Changing a nanobody against a GatB/YqeY domain protein

The target, a GatB/YqeY domain-containing protein from Gemmatimonadota: MRSQARSGSASSMPLSGKTAAGHGRHVPPDPSLADTLQAALATSRKAQEKDRTLLLGTLLAEVKNRRIELRRDLTEDEVIDVFRKAIKIRDDAAGQYEQGRRPELAEKERAEIKIIESFLPPPPAPEEIRAVVRQVVASGATDLGRVMGQVMPQFKGRVDGRVINRIVREELEAR

The starting nanobody, numbered sequentially rather than by an antibody scheme: QVQLQESGGGLVQPGGSLRLSCAASGTSAFIYQTGWYRQAPGKERELVASIIGRDATLYAESVEGRFTISRDNVKNTLYLQMNSLKPEDTAMYYCRDSSTKSWGQGTQVTVSS

Computed backbone of the complex, before any changes:
């Protein structure tokens, strides 16, 4: 969780049109992830980047379909969840292509994953993950499954489960 | 607390270039959503450029192709490279870190012959 901060002058926050209430008339809202995706799609079309355009168009369509299902605009977290699901599907496909000895198709999936990831928050540092694992283990969980069950929800969607699994195994072995 | 400080503004001729910097101090900043805004005299503050996520960018139509936003996570600094400057770019420029809801104090950019 990010700490809150003021701009560099106590008087400039109200005078620069910013208040704790966030009065919108003098301070435009931050752009949404959906707005940024739509702008990126337009840019990729102008640059004639066909593969990027297709991927971004697919993502935007998935966001719009989710909005229709919910009958309201998505929250930022809900849009992020659409993107994370799209990553998971492609990661699974890449694994299948590697097992099928089709590395060129796996690499295509991974290239698309990188594009989708460009819109997401950075993953937590390994030490952040390790600290949570240590806390769970110290509370009494010593079985891999139980530790994973308690750690995964704290990082859901931010970190590949394989990374968490490796760190959990390392911490359990160090006991 | 995050404190944001802009620098790099000044007076420049039309067609010139400037590079703005915004240094963050205190805790980490510019991690998820950050951007540059500007406010000309008598006008409302408007978005110039933003980064969301790791490197997804959005630019105001009036600056697209001329301005480039970037971020240096090691230096905890946000940049705006401004090329082909026009008199209508004259404004106070502010950096914004959305996660901490922080604004800088601003740096003046004046483009005049």
């Amino acid at each position: 969780m990010r700490s809150q901060a003021r701009s560099g002058s106590a008087s400039s926050m109200p005078l620069s049109g910013k208040t704790a209430a966030g009065h919108g008339r003098h301070v435009p809202p931050d752009p949404s992830l959906a707005d940024t995706l739509q702008a990126a799609l337009a840019t990729s079309r102008k640059a004639q980047e066909k593969d990027r355009t297709l991927l971004l168009g697919t993502l935007l369509a998935e966001v719009k379909n989710r909005r229709i299902e919910l009958r309201r605009d998505l929250t930022e977290d809900e849009v992020i969840d659409v993107f994370r699901k799209a990553i998971k599907i492609r990661d699974d496909a890449a694994g299948q292509y590697e097992q099928g000895r089709r590395p060129e198709l796996a690499e295509k999936e991974r290239a698309e994953i990188k594009i989708i990831e460009s819109f997401l928050p950075p993953p937590p540092a390994p030490e952040e993950i390790r600290a949570v694992v240590r806390q769970v283990v110290a509370s009494g969980a010593t079985d891999l499954g139980r530790v994973m069950g308690q750690v995964m929800p704290q990082f859901k969607g931010r970190v590949d489960g394989r990374v968490i699994n490796r760190i959990v195994r390392e911490e359990l072995e160090a006991r | 607390q995050v404190q944001l400080q802009e620098s790099g503004g000044g007076l420049v001729q039309p067609g010139g270039s400037l590079r703005l910097s915004c240094a963050a101090s205190g805790t980490s900043a510019f991690i998820y959503q950050t951007g540059w805004y500007r406010q000309a005299p008598g006008k409302e503050r408007e978005l110039v450029a933003s980064i969301i996520g790791r490197d997804a960018t959005l630019y105001a139509e009036s600056v697209e192709g001329r301005f480039t936003i970037s971020r240096d996570n090691v230096k905890n600094t946000l940049y705006l490279q401004m090329n082909s400057l026009k008199p209508e770019d004259t404004a106070m420029y502010y950096c914004r870190d959305s996660s901490t809801k922080s604004w800088g104090q601003g740096t003046q950019v004046t483009v005049s012959s």

The site spans two stretches of the target. In one, a loop carrying Pro28, Asp30 and Pro31 leads into a helix bearing Thr36 and Thr43. In the other, a helix ends at Glu117, Ser118 and Phe119 and gives way to Leu120 and a run of prolines. All structures and outcomes here are model predictions, untested by experiment. Each mutant is built on the working design, the best so far, and compared with it. Every change is in the binder.

Is predicted binding gained or reduced with Arg54→Lys and Ser98→Arg? Reduced. In CDR2, Arg54 forms a salt bridge with target Glu117 and hydrogen bonds to the backbone of Ser118, Leu120 and Pro121; lysine keeps only the Ser118 bond. In CDR3, Arg98 trades serine's hydrogen bond to target Asp30 for a salt bridge, and the binder shifts. The losses may outweigh that gain, but neither change is isolated.

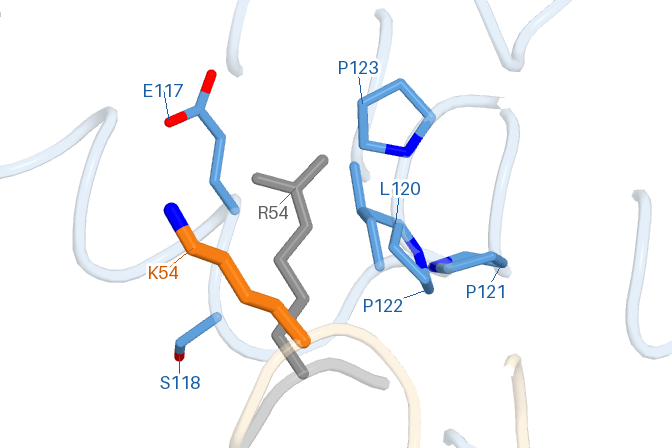
Arg54→Lys beside target Glu117, Ser118 and Pro122, with the old side chain gray, the new one orange and target residues blue. The close-ups each come from a single predicted structure, whose polar contacts are dashed; some don't hold up in repeat predictions, and the text doesn't count them.

Is the mutant with Ala56→Met and Thr57→Tyr predicted to bind more tightly or more loosely? Much more loosely. In CDR2, Met56 touches target Thr36 and Phe119 but lacks alanine's backbone hydrogen bond to Ser118, while Tyr57 only grazes target Ser11. The binder moves and its Arg54 loses Glu117, suggesting that the added bulk unseats the loop.

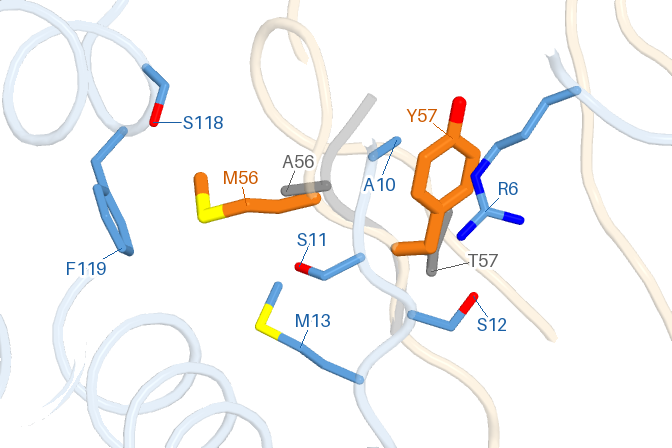
Ala56→Met and Thr57→Tyr near target Ser11, Ser118 and Phe119, with the old binder laid onto the new pose.

Would you keep or drop the mutant with Gln33→Ile and Ile52→Glu? Drop it; predicted binding suffers badly, and no reliable pose emerges. Isoleucine cannot make the hydrogen bond from Gln33, in CDR1, to the backbone of target Pro31. Glutamate brings a charge to where Ile52, in CDR2, rests on target Leu33 and Thr36. Either could be responsible.

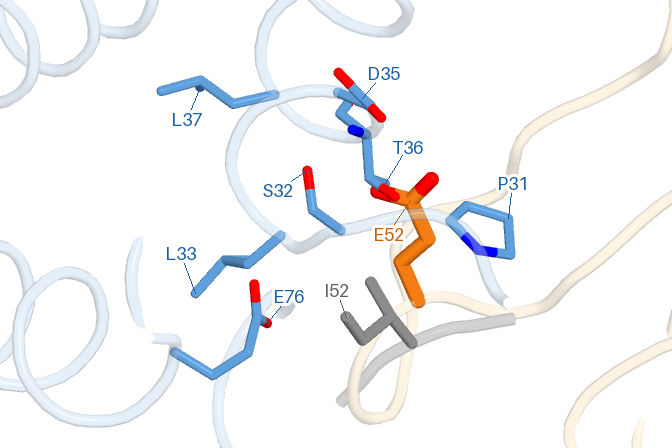
Ile52→Glu near target Leu33 and Thr36, with the mutant laid onto the earlier pose.

Is the Ile31→Pro mutant expected to be a stronger or weaker binder? Stronger, and it becomes the working design. This CDR1 position goes from resting on target Pro122 to merely brushing it, while the binder shifts and its Ser98 settles against target Asp30. Proline may stiffen the loop helpfully; its own contacts do not explain the gain.

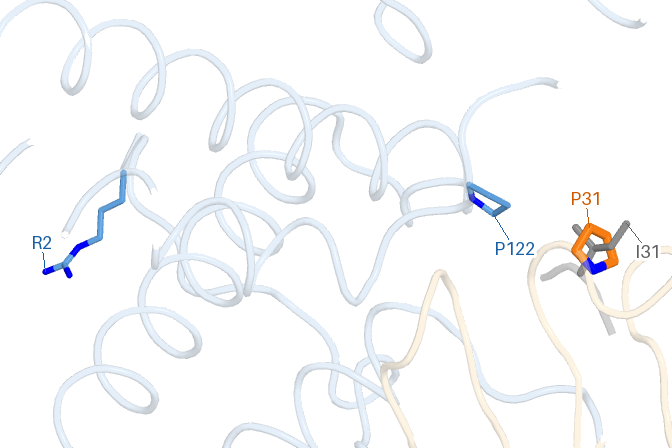
Ile31→Pro with target Arg2 and Pro122.

Should the Gln33→Ser mutant bind worse than the working design? Yes, it is predicted to bind far worse. Serine appears too short to reach the backbone of target Pro31. Binder Leu58 also loses target Asp35 and Ala39, and binder Arg54 its bond to Pro121, so the glutamine probably steadies much of the interface.

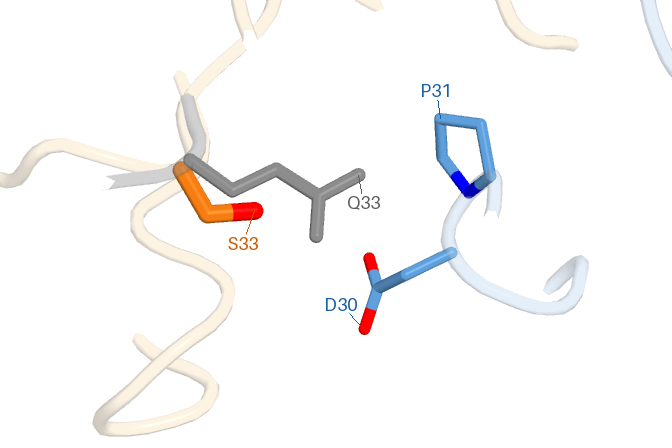
Gln33→Ser beside target Asp30 and Pro31.

Is modelled binding gained or reduced with Tyr32→Asn and Asp55→Gly? Gained, and both are carried forward. In CDR1, Asn32 keeps tyrosine's contact with target Pro121 but not Leu120. In CDR2, Gly55 preserves the backbone hydrogen bond to target Ser118, and framework Glu64 gains a salt bridge with target Lys46. Shedding a negative charge near target Glu117 may help, though the credit cannot be divided.

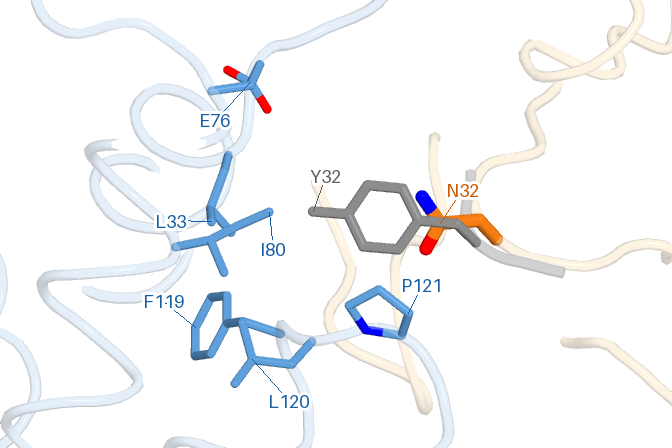
Tyr32→Asn near target Phe119, Leu120 and Pro121.

Is the mutant with Pro31→Leu and Asn32→Tyr a tighter or looser binder in the predictions? Looser. Leu31 skims target Pro122, where proline now has no lasting contact, and Tyr32 meets Pro121 just as asparagine does. The binder shifts and its Ser50 leaves target Pro31. The larger side chains seem to add little grip.

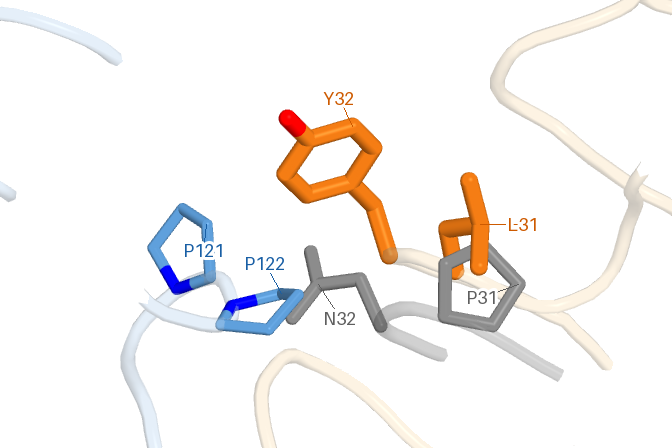
Pro31→Leu and Asn32→Tyr beside target Pro121 and Pro122.

Would you keep or drop the mutant with Asn32→Tyr and Ile52→Thr? Drop it; computed binding falls sharply. Tyr32 again touches target Pro121. Thr52 abandons target Leu33 and Thr36 for a hydrogen bond to the Ser118 backbone, and binder Arg54 loses its bonds to Glu117 and Ser118. Position 52 may need nonpolar packing, although the tyrosine could share the blame.

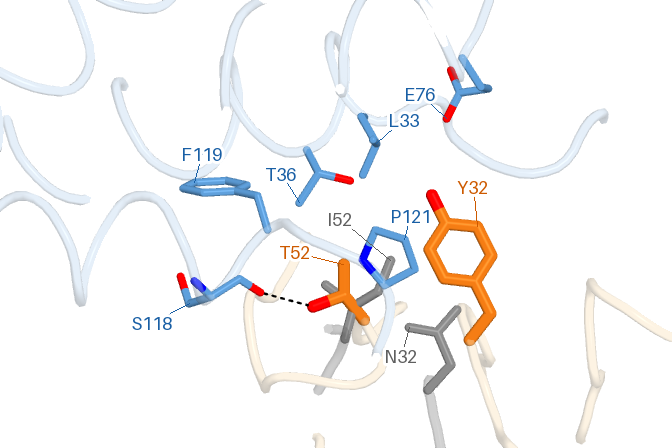
Asn32→Tyr and Ile52→Thr near target Leu33, Thr36, Ser118 and Pro121.

Is the Ser28→Ile mutant predicted to be stronger or weaker? Neither; it is about on par, and Ser28 stays. Neither side chain at this CDR1 position holds on to the target, which probably explains the tolerance, even though binder Asn32 slips off target Pro121.

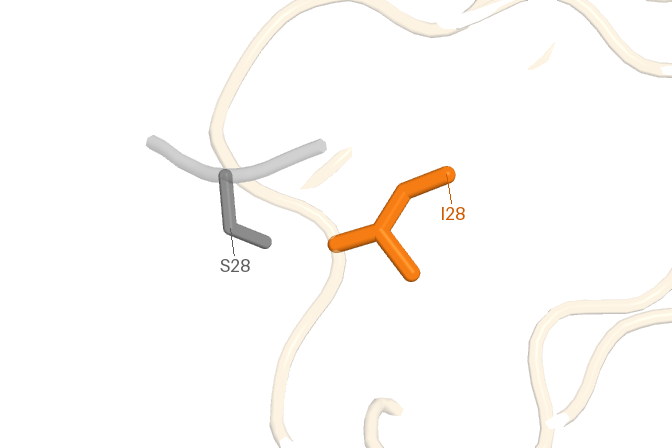
Ser28→Ile, with the old binder laid onto the new pose and no target residue close enough to draw.

Should the mutant with Arg54→Ile and Gly55→Lys bind worse? No, predicted binding is about the same, and the working design stands. Ile54 gives up the salt bridge to target Glu117 but retains backbone hydrogen bonds to Ser118 and Leu120 and contact with Pro122. Lys55 keeps its backbone bond to Ser118 and also leans on it. The salt bridge therefore looks dispensable, at least alongside this lysine.

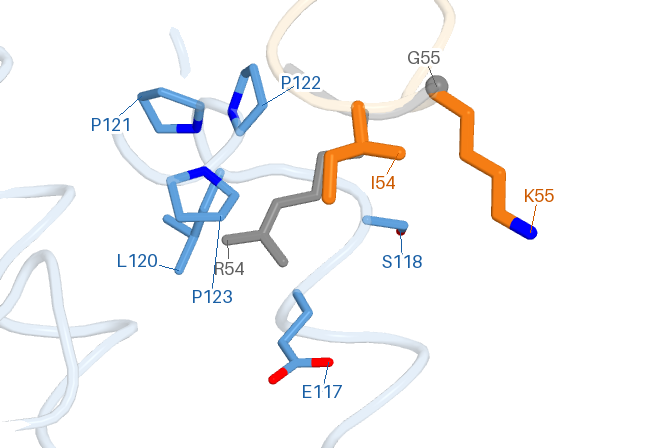
Arg54→Ile and Gly55→Lys along target Glu117, Ser118, Leu120 and Pro122.

Is predicted binding gained or reduced with Thr57→His and Arg96→His? Greatly reduced, with no dependable pose. Thr57 only grazes target Thr36, whereas Arg96, in CDR3, forms a salt bridge with target Asp30. Histidine is shorter than arginine and mostly uncharged, so losing that bridge is a plausible cause, though His57 cannot be cleared.

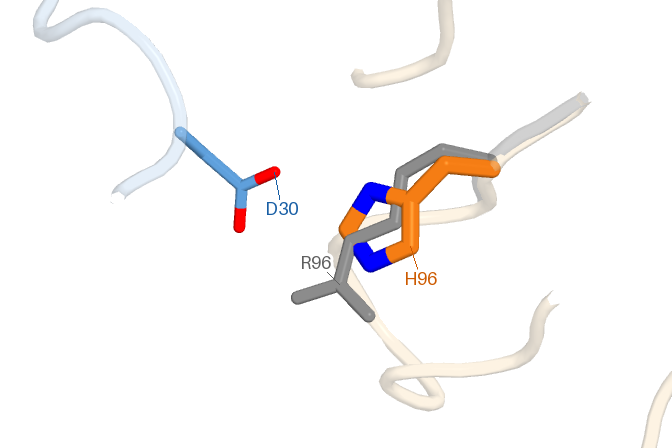
Arg96→His beside target Asp30, with the mutant laid onto the earlier pose.

Is the Ala56→Pro mutant modelled as a tighter or looser binder? Far looser. Proline touches target Ser118 and Phe119, but has no amide hydrogen to donate, and the backbone bond to Ser118 disappears. That loss may drive the shift that takes binder Leu58 off target Pro31 and Thr36, and binder Glu64 off Thr43.

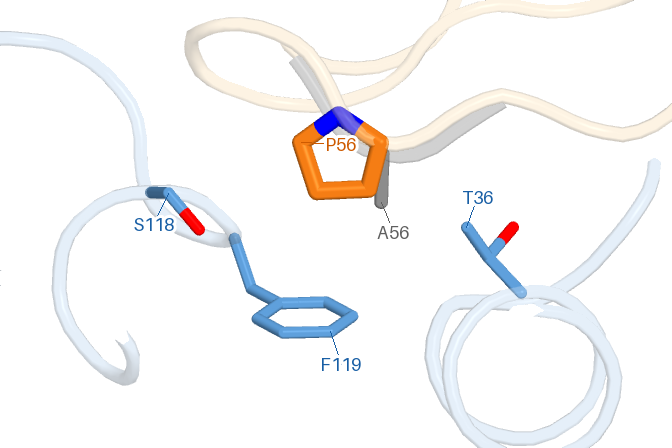
Ala56→Pro near target Thr36, Ser118 and Phe119, with the old binder laid onto the new pose.

Would you keep or drop the Leu58→Pro mutant? Drop it; predicted binding is far poorer, and the model cannot place it with confidence. Leu58, in CDR2, lies across target Pro31, Asp35, Thr36 and Ala39. Proline probably covers too little of that patch and may distort the binder's strand.

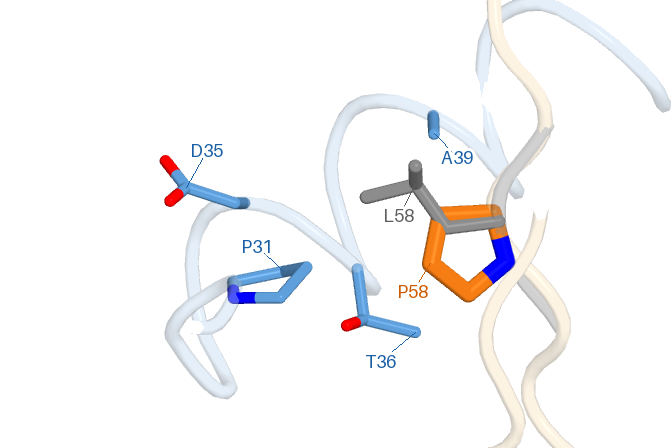
Leu58→Pro against target Pro31, Asp35, Thr36 and Ala39, with the mutant laid onto the earlier pose.

Is the mutant with Ser50→Trp and Leu58→Ile expected to be stronger or weaker? Weaker. Trp50, in CDR2, extends serine's contact with target Pro31 to Asp30, and Ile58 exchanges target Asp35 for Met13. But the binder shifts, breaking the bonds from its Gln33 to target Pro31 and its Glu64 to Lys46. The new packing seems to displace useful polar contacts.

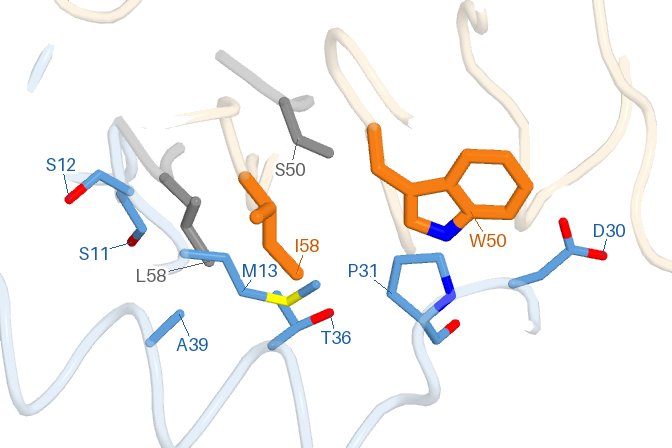
Ser50→Trp and Leu58→Ile near target Met13, Asp30, Pro31 and Thr36.

Should the mutant with Gly55→Pro and Ser98→Asp bind worse? Yes, far worse by prediction, with no trustworthy pose. Proline restricts a backbone that hydrogen bonds to target Ser118, and aspartate sets a negative charge next to target Asp30, serine's hydrogen-bond partner. Strain, repulsion or both could be at work.

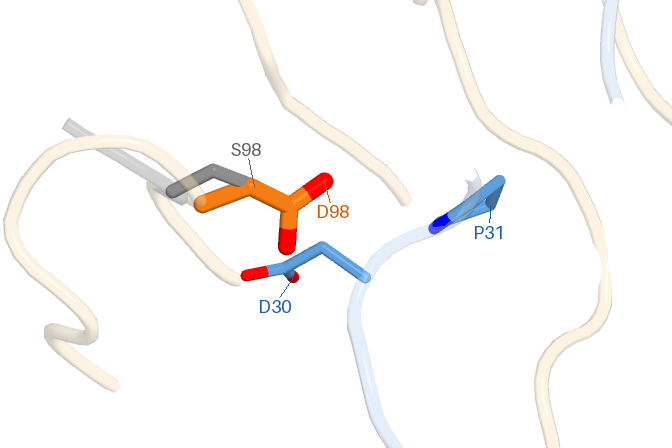
Ser98→Asp beside target Asp30 and Pro31, with the mutant laid onto the earlier pose.

Is computed binding gained or reduced with Gly53→Ala? Gained, making this the working design. In CDR2, glycine only skims target Ser118 through Pro122, whereas alanine sits against Pro122. Binder Arg54 and Ala56 gain packing on target Leu120 and Ser118, respectively, although Arg54 loses its backbone bonds to both and Ile52 leaves target Leu33. The added methyl probably makes a snugger fit.

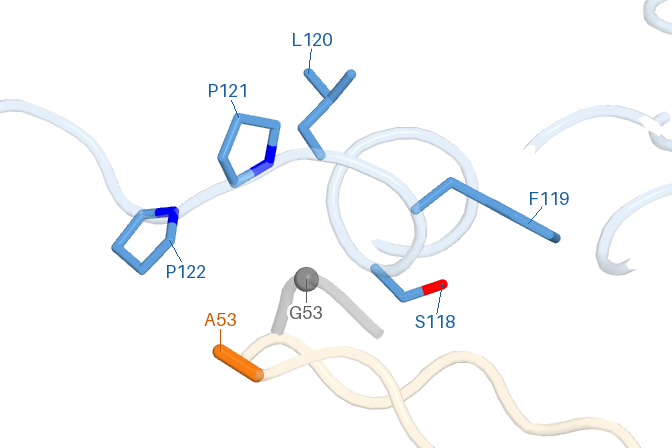
Gly53→Ala along target Ser118 through Pro122.

Is the Gly55→Ile mutant predicted to bind more tightly or more loosely? Much more loosely, and no convincing pose is found. Gly55 now barely reaches target Ser118. Aspartate and lysine are accommodated here in earlier designs, so size alone is an unlikely cause; isoleucine's branching near the backbone may not suit this turn, particularly with Ala53 present.

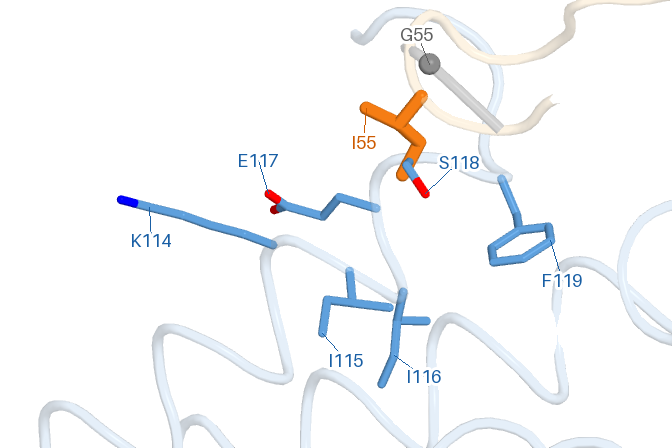
Gly55→Ile near target Glu117, Ser118 and Phe119, with the mutant laid onto the earlier pose.

The best design combines Ile31→Pro, Tyr32→Asn, Gly53→Ala and Asp55→Gly. It is predicted to bind far better than the start, with a confidently modelled interface.

Its sequence: QVQLQESGGGLVQPGGSLRLSCAASGTSAFPNQTGWYRQAPGKERELVASIIARGATLYAESVEGRFTISRDNVKNTLYLQMNSLKPEDTAMYYCRDSSTKSWGQGTQVTVSS

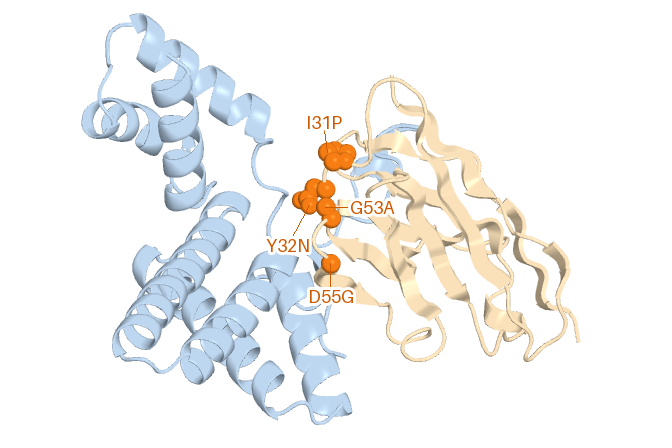
The final complex, with the target pale blue, the binder pale orange and side chains that differ from the start as orange spheres.

What does this target want from a binder? Around target Asp30 and Pro31, the predictions favor the long hydrogen-bonding Gln33, the positive Arg96 and the small polar Ser98, supported by framework Tyr37 and Leu47. Along the adjoining helix, they favor nonpolar Ile52 and Leu58 against target Thr36, with binder Glu64 reaching Thr43 and Lys46.

Against target Ser118 through Pro122, they favor a compact CDR2, with alanine at 53 and 56 and glycine at 55, plus Pro31 and Asn32 in CDR1. Binder Arg54 makes broad contact here, though isoleucine can stand in when paired with Lys55. The predictions argue against shortening binder Gln33, proline at 56 or 58, and isoleucine at 55. Less certainly, since these come only in pairs, they discourage a polar residue at 52, bulk at 50, 56 or 57, and a negative charge facing target Asp30.